Scientist: The target is a Eubacteriales protein containing a sporulation initiation factor Spo0A C-terminal domain, possibly just one domain of it. The site is mostly helical, mixing aromatic and charged side chains. Our binder is a nanobody, numbered sequentially rather than by an antibody scheme.

Target sequence: MPLKDIILLIQSVSGHPCHKSYYHLALAVYYCCDFQIYHGFCLDRQIYPLISDETELPVKSISRSISRAVCDCWDYGNRKKLDQIASRHLTEKPTPKEFIVYLCSYLMGFSADLMI

Starting nanobody: QVQLVETGGGLVQPGGSLRLSCTASGFTTPITLMRWVRQAPGKGLEWLSGIKVSGSKATYADSVKGRFTISRDNAKNTLYLQMNSLQPDDTAVYFCAATVNESDSDDYYYNLRVYWGQGTQVTVSS

Modelled complex:
């Protein structure tokens, strides 16, 4: 999945202009799609180290950055688009893992239920 | 065509050593980062080590620090992983990865792409 397409999708749901937090989220989706790590995966052990290696930031910093991006989308973003991406009406803020899985499944055309 | 080909896997006894190689070919855009990742049977992917081409800085996962050494030969366009003190839980398929920044834009973040090898099997058993 081209990183540009992932960034454009995230921008369609984001509440604020693009900045570094959305790039970290985009990379998480990129690695998740590229390796098809959809079921039973651990973000801190499998995905975030790859982003940490690329960006030279600690895994904890990557985790916090992605959590902020998820919060921004939920609090200030396009809720109708977010429901479309998740293929359901969301009643509470998704976890970072859930959000990454929703984005990846939407881009790949798979059901998020099979991936969570 | 872009290729990453890993070699050097095989069967080794506990406490033994192996040196993996990954040869990159067909790249028209400069590689910026190379890495080793492994997948044990029935497990997820585990990042092991990375090396930035421009800075020659190497990083390691805690699980392999002190036992594994990443290096690169720029003349041969080859990445290496020296693996020492191997134990049975090091048994896995070992993958090479290369990151490029596609040069059709000045925007580094929009043009990043990662290529993966097909992997080489390492088995540690007596």
């Amino acid at each position: 999945m081209p990183l540009k397409d992932i960034i454009l999708l995230i921008q369609s749901v984001s509440g604020h202009p693009c900045h570094k937090s959305y790039y970290h989220l985009a990379l998480a989706v990129y690695y998740c799609c590229d390796f098809q790590i959809y079921h039973g995966f651990c973000l801190d052990r499998q995905i975030y180290p790859l982003i940490s290696d690329e960006t030279e930031l600690p895994v904890k910093s990557i985790s916090r950055s992605i959590s902020r991006a998820v919060c921004d989308c939920w609090d200030y973003g396009n809720r109708k688009k977010l429901d479309q991406i998740a293929s359901r009406h969301l009643t509470e803020k998704p976890t970072p893992k859930e959000f990454i899985v929703y984005l990846c499944s939407y881009l790949m055309g798979f059901s998020a239920d099979l991936m969570i | 065509q872009v290729q990453l080909v890993e070699t050097g896997g095989g069967l080794v006894q506990p406490g033994g050593s192996l040196r993996l190689s990954c040869t990159a070919s067909g790249f028209t855009t400069p590689i910026t980062l190379m890495r080793w990742v492994r997948q044990a049977p029935g497990k997820g992917l585990e990042w092991l080590s990375g090396i930035k081409v421009s800075g020659s800085k190497a990083t390691y996962a805690d699980s392999v620090k002190g036992r594994f050494t990443i290096s690169r030969d720029n003349a041969k366009n080859t990445l290496y992983l020296q693996m020492n003190s191997l134990q049975p839980d090091d048994t896995a398929v070992y993958f090479c990865a290369a990151t490029v920044n596609e040069s059709d834009s000045d925007d580094y973040y929009y043009n990043l792409r990662v290529y993966w090898g097909q992997g080489t099997q390492v088995t540690v058993s007596s």

Colleague: Every structure and binding effect we discuss is computed, not measured. At the start, binder Arg35 forms salt bridges with target Asp53 and Glu54, while binder Lys52 and Lys57 pair with target Glu56. Framework residues Leu45, Trp47 and Trp116 cover target Tyr31, Phe35, Pro49 and Leu50.

Scientist: Is the candidate with Y109I and Y110I, in CDR3, predicted to be the better binder?

Colleague: No, it is predicted comparable, so the starting design stays. Binder Tyr109 lies against target Tyr23, and Tyr110 against target Ile7. Afterwards, Ile109 meets target Lys4 and Ile110 takes over Tyr23, while binder Lys57 loses its salt bridge. The loop seems to trade one set of packing contacts for another.

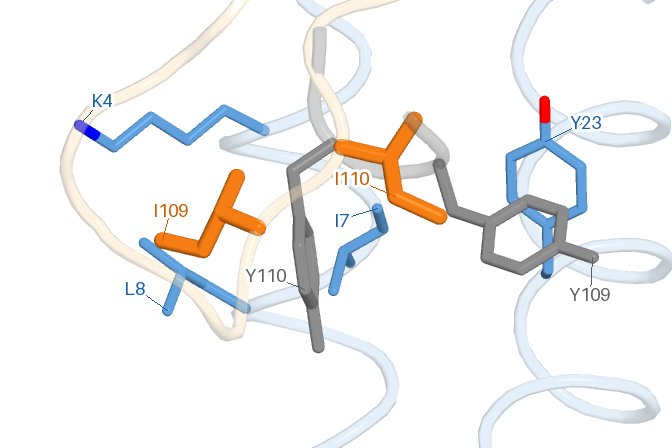
Y109I and Y110I near target Lys4, Ile7, Leu8 and Tyr23, with the old binder laid onto the new pose, old side chains gray, new ones orange and target residues blue. Here and below, any dashes link polar atoms that lie close in one sampled model; the description keeps to bonds found in a majority of the models.

Scientist: Does the candidate with A58K in CDR2 and N101D in CDR3 lose affinity?

Colleague: No, it gains predicted affinity and becomes the current lead. Neither position holds a steady target contact before or after. Elsewhere, binder Asp104 gains a salt bridge to target Lys4, and binder Arg35 and Lys57 settle against target Glu54 and Glu56. The benefit may be indirect, and neither substitution can take the credit alone.

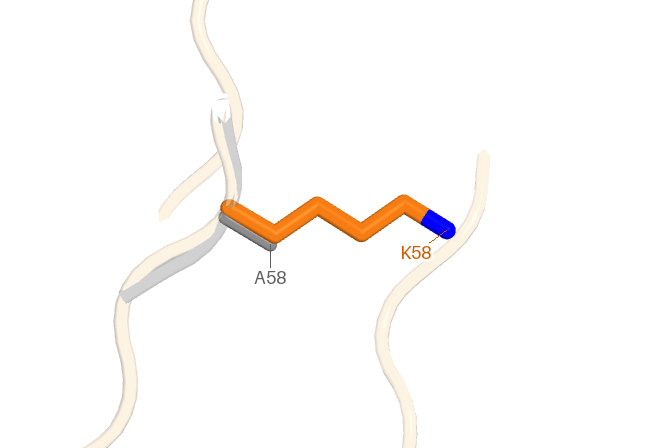
A58K, with no target residue near enough to draw.

Scientist: How would you rate L33Y in CDR1 together with N111W in CDR3?

Colleague: Strongly negative for predicted affinity. In the current lead, Leu33 rests against target Asp53 and Glu54, and Asn111 against target Lys4. The candidate has no reliable bound arrangement. Either larger ring could crowd the interface, but their effects can't be separated.

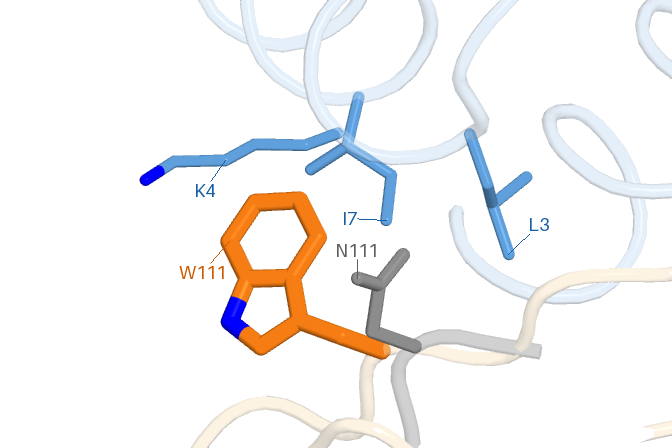
N111W beside target Leu3, Lys4 and Ile7.

Scientist: Briefly, what's the effect of D104S with N111D, both in CDR3?

Colleague: Negative, by a large predicted margin. Ser104 gives up the salt bridge to target Lys4, and Asp111 only grazes target Leu3 and Lys4. Binder Tyr109 loses a hydrogen bond to the backbone of target His19, and binder Arg35 loses its packing against Glu54. A new contact between binder Leu112 and target Leu3 apparently can't compensate.

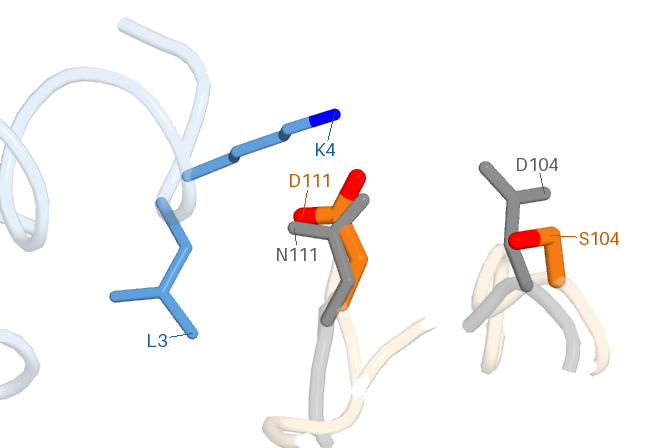
N111D and D104S with target Leu3 and Lys4.

Scientist: Is L33I alone likely to make the binder stickier?

Colleague: No, it is expected to be far less sticky. Leucine lies against target Asp53 and Glu54, whereas the isoleucine candidate can't be placed with confidence. The side chains have the same size, but isoleucine branches nearer the backbone, which suggests that shape matters here.

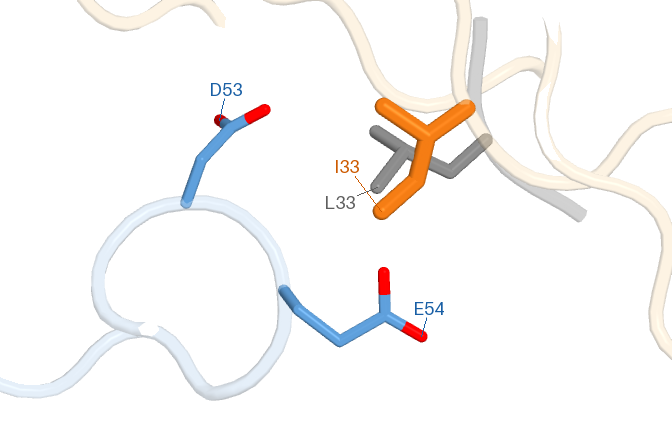
L33I next to target Asp53 and Glu54.

Scientist: Before I put N111D alone on the order sheet, does it hurt binding?

Colleague: Yes, predicted binding suffers badly against the current lead. Asn111 touches target Lys4, so an aspartate might seem a natural partner, yet no dependable complex emerges. The contacts don't explain this loss.

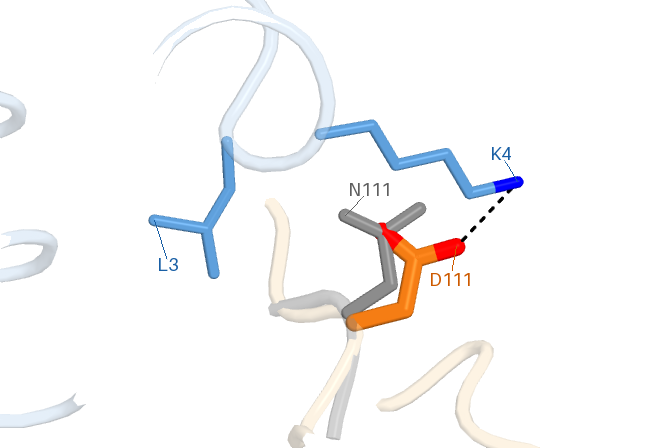
N111D near target Leu3 and Lys4.

Scientist: Is L33Y combined with L112W predicted to give the better binder?

Colleague: No, it is predicted much worse. Binder Leu33 sits against the target's Asp53 and Glu54, while Leu112, in CDR3, only brushes target Leu3, Tyr23, Tyr30 and Glu54. With both enlarged, the binding geometry becomes uncertain. Light contact need not mean room for tryptophan, although Tyr33 could equally be responsible.

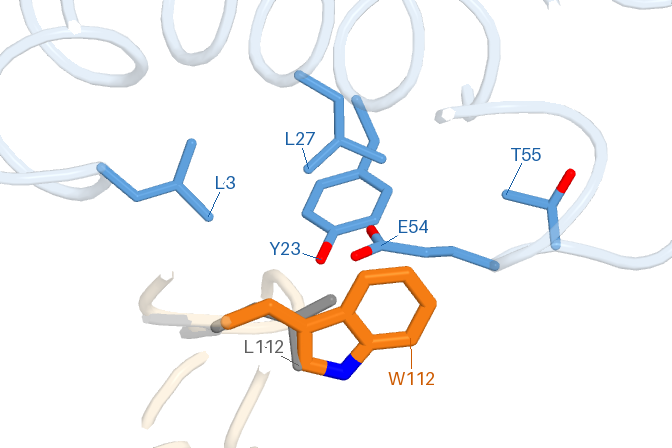
L112W among target Leu3, Tyr23, Leu27, Glu54 and Thr55.

Scientist: Does the G50L candidate, changed in CDR2, lose affinity?

Colleague: Yes, a great deal of predicted affinity is lost. Binder Gly50 just reaches target Asp53, and with leucine there the complex is no longer well defined. Binder Arg35, Trp47 and Thr59 all engage that aspartate, so glycine may be leaving them the space they need.

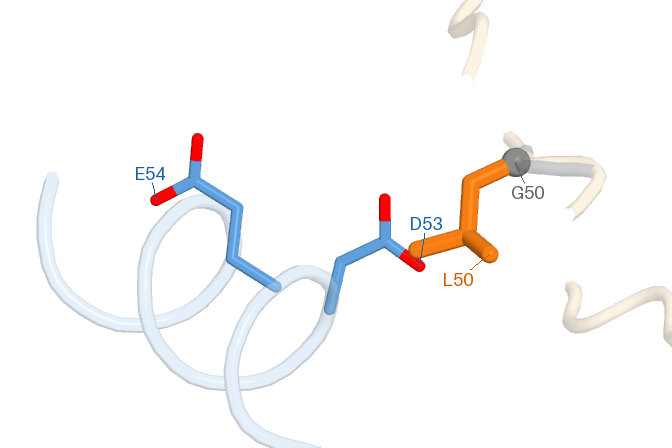
G50L laid onto the earlier design's pose, with target Asp53 and Glu54.

Scientist: Rate L33I with Y109R as positive, negative or null.

Colleague: Heavily negative in the prediction, with no trustworthy placement. In the current lead, Tyr109 lies against target Ile7 and Tyr23 and hydrogen-bonds to the backbone of target Pro17 and His19. Arginine would replace that ring with a flexible, charged chain. But L33I is already very damaging alone, so this says little about arginine.

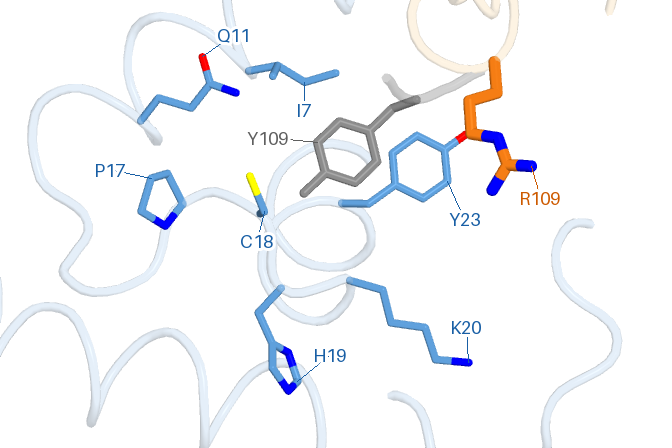
Y109R laid onto the earlier design's pose, with target residues including Ile7, Pro17, His19 and Tyr23.

Scientist: What's the effect of R35W in CDR1 plus V114W in CDR3?

Colleague: Sharply negative for computed binding. Besides its salt bridges, binder Arg35 hydrogen-bonds to target Tyr31 and the backbone of target Leu50. Binder Val114 nestles against target Tyr30 and Tyr31, and its backbone bonds to Tyr30. The candidate finds no convincing fit. Losing the positive charge is a plausible cause, as is added bulk at either position.

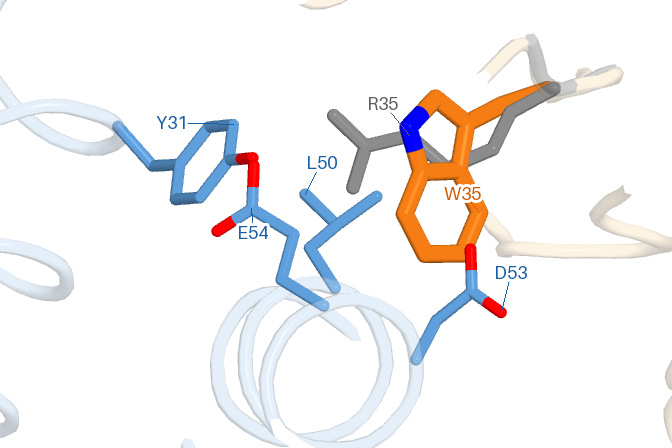
R35W laid onto the earlier design's pose, with target Tyr31, Leu50, Asp53 and Glu54.

Scientist: Is Y110P likely to make the binder stickier?

Colleague: Yes, it is predicted stickier and becomes the current lead, keeping A58K and N101D. In the preceding lead, Tyr110 holds target Tyr23 only through a backbone hydrogen bond. Proline keeps that bond and also presses against the tyrosine, though binder Arg35 loses its packing against target Glu54. Proline restricts the backbone, so it may also steady CDR3 in a suitable shape.

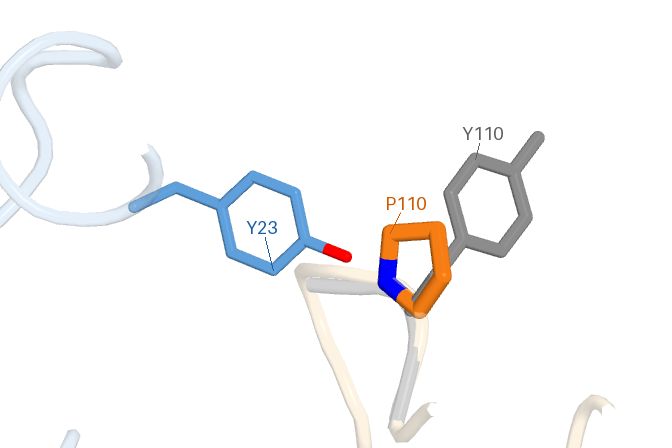
Y110P beside target Tyr23.

Scientist: Before I order R35S with K52V, do they hurt binding?

Colleague: Yes, modelled binding suffers severely, and the nanobody's position becomes uncertain. Binder Arg35 pairs with target Asp53 and Glu54. Lys52, in CDR2, pairs with target Glu56 and hydrogen-bonds to the backbone of Glu54. Serine and valine are short and uncharged, so they probably leave this acidic patch poorly matched.

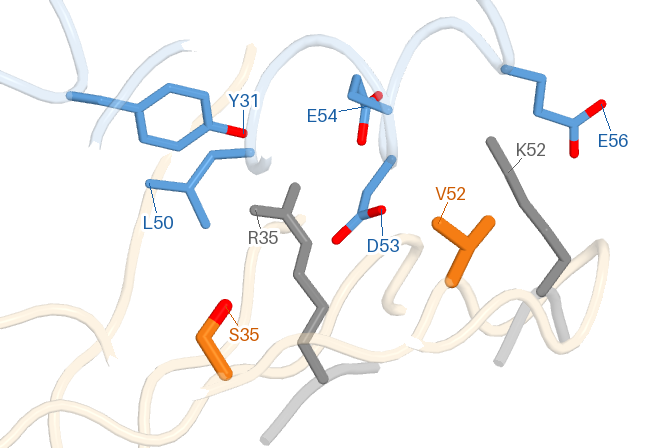
R35S and K52V with target Tyr31, Leu50, Asp53, Glu54 and Glu56.

Scientist: Is the T99K candidate, changed in CDR3, predicted to be the better binder?

Colleague: No, it is predicted worse. Threonine hardly reaches target Glu54, whereas lysine lies against it without forming a salt bridge. Binder Leu112 leaves Glu54 for target Leu3 and Leu27, and binder Tyr108 gains contact with target Cys18. Perhaps the lysine displaces Leu112 while adding charge where Arg35 already supplies it.

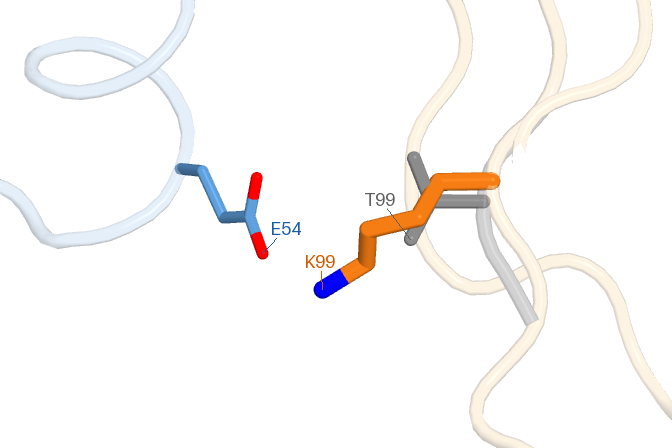
T99K beside target Glu54.

Scientist: Does the candidate with D104G and Y108F, both in CDR3, lose affinity?

Colleague: No, predicted affinity is preserved, and the current lead stays. Gly104 drops the salt bridge to target Lys4, while Phe108 skims target Cys18 just as tyrosine does. That suggests neither this bridge nor the tyrosine hydroxyl is essential here.

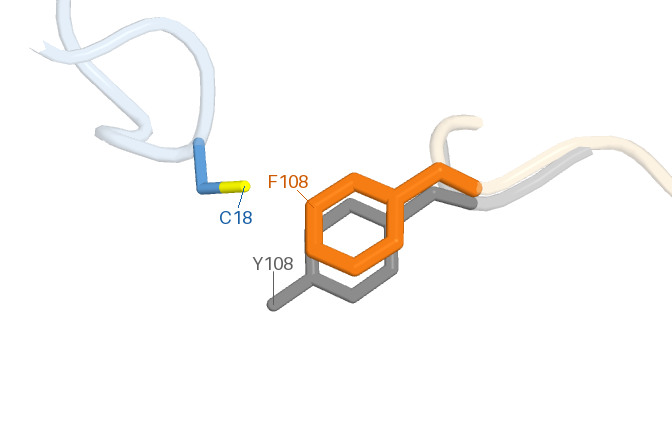
Y108F near target Cys18.

Scientist: How do you rate S54D, in CDR2, together with L112I?

Colleague: Most likely null, going by the prediction, so neither is carried forward. Binder position 54 has no lasting target contact with either side chain. Ile112 keeps leucine's contact with target Glu54 and adds target Leu27, while binder Arg35 stops resting on target Leu50. A similarly sized hydrophobic residue seems acceptable at 112.

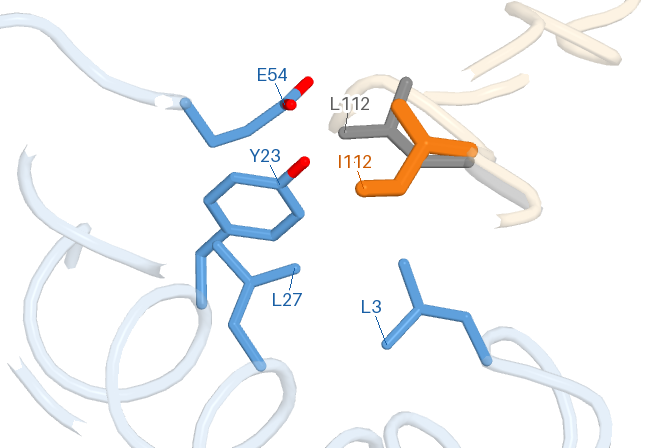
L112I among target Leu3, Tyr23, Leu27 and Glu54.

Scientist: What's the effect of R35S with L112V?

Colleague: Negative, and the predicted loss is large, with no credible bound structure. Serine can't reproduce arginine's salt bridges to target Asp53 and Glu54, and valine has less reach toward Glu54 than leucine. Each candidate replacing Arg35 fares badly, which points to that residue, though each also carries another substitution.

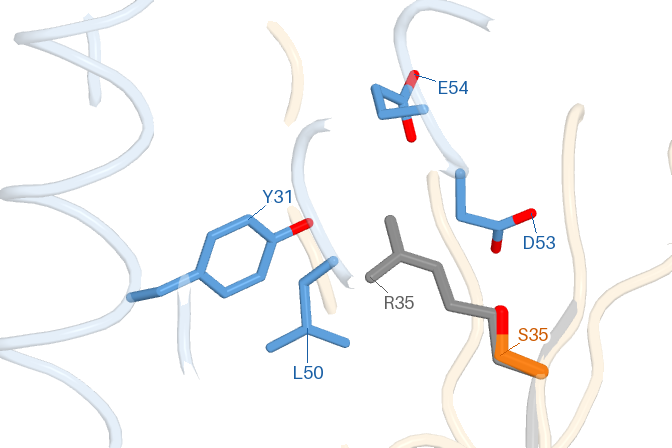
R35S laid onto the earlier design's pose, with target Tyr31, Leu50, Asp53 and Glu54.

Scientist: Is N111D likely to make the current lead stickier, now that it carries Pro110?

Colleague: No, predicted binding is about unchanged, so it isn't kept. Asp111 retains asparagine's contact with target Lys4 and adds a salt bridge to it. The cost of stripping water from the charges may offset that bridge. The same substitution is very harmful beside Tyr110, so its effect appears to depend on the surrounding loop.

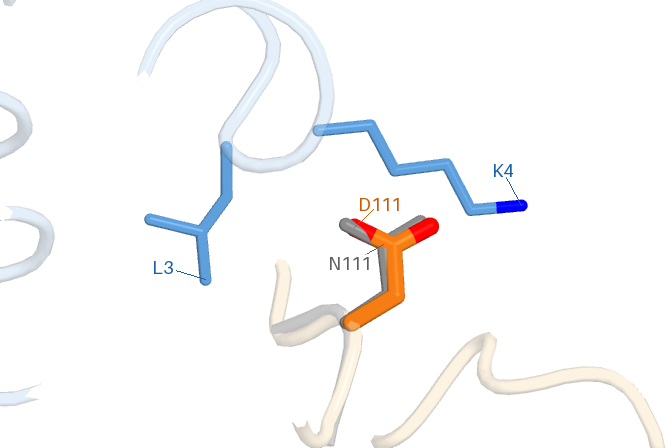
N111D with target Leu3 and Lys4.

Scientist: Which design is best overall?

Colleague: The one carrying A58K, N101D and Y110P. It is predicted to bind far better than the start, and its interface is modelled with confidence.

Final sequence: QVQLVETGGGLVQPGGSLRLSCTASGFTTPITLMRWVRQAPGKGLEWLSGIKVSGSKKTYADSVKGRFTISRDNAKNTLYLQMNSLQPDDTAVYFCAATVDESDSDDYYPNLRVYWGQGTQVTVSS

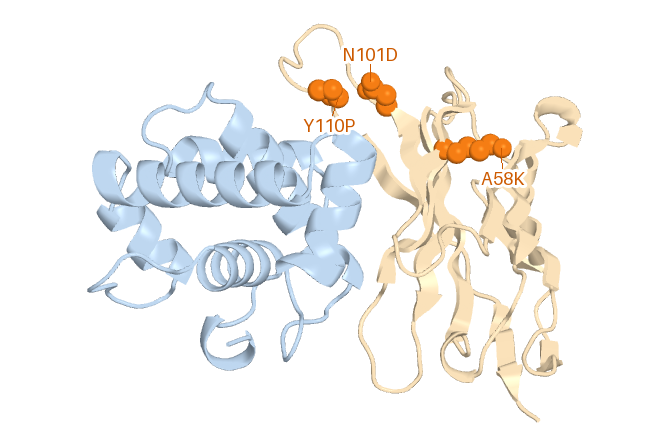
The whole final complex, with the target pale blue, the binder pale orange and the side chains from A58K, N101D and Y110P as orange spheres.

Scientist: So what does this target want from a binder?

Colleague: The predictions favor positive side chains facing target Asp53, Glu54 and Glu56, supplied by binder Arg35, Lys52 and Lys57, with Trp47 and Thr59 adding hydrogen bonds. They also favor hydrophobic cover from binder Leu45, Trp47, Val114 and Trp116 over target Tyr30, Tyr31, Phe35, Pro49 and Leu50.

In CDR3, the favored design sets Tyr109 and Pro110 against target Tyr23, with a medium-sized aliphatic residue at 112. Binder Asp104 and Asp107 pair with target Lys4, though Asp104 appears dispensable and another acid at 111 brings no predicted gain. Binder Lys58 and Asp101 are favored as a pair despite making no steady contact.

The predictions argue for keeping binder Leu33 and Gly50, where a change of shape or added bulk is costly. They also argue against lysine at 99, aspartate at 111 without Pro110, and combinations that remove Arg35 or bring large aromatic rings into the interface.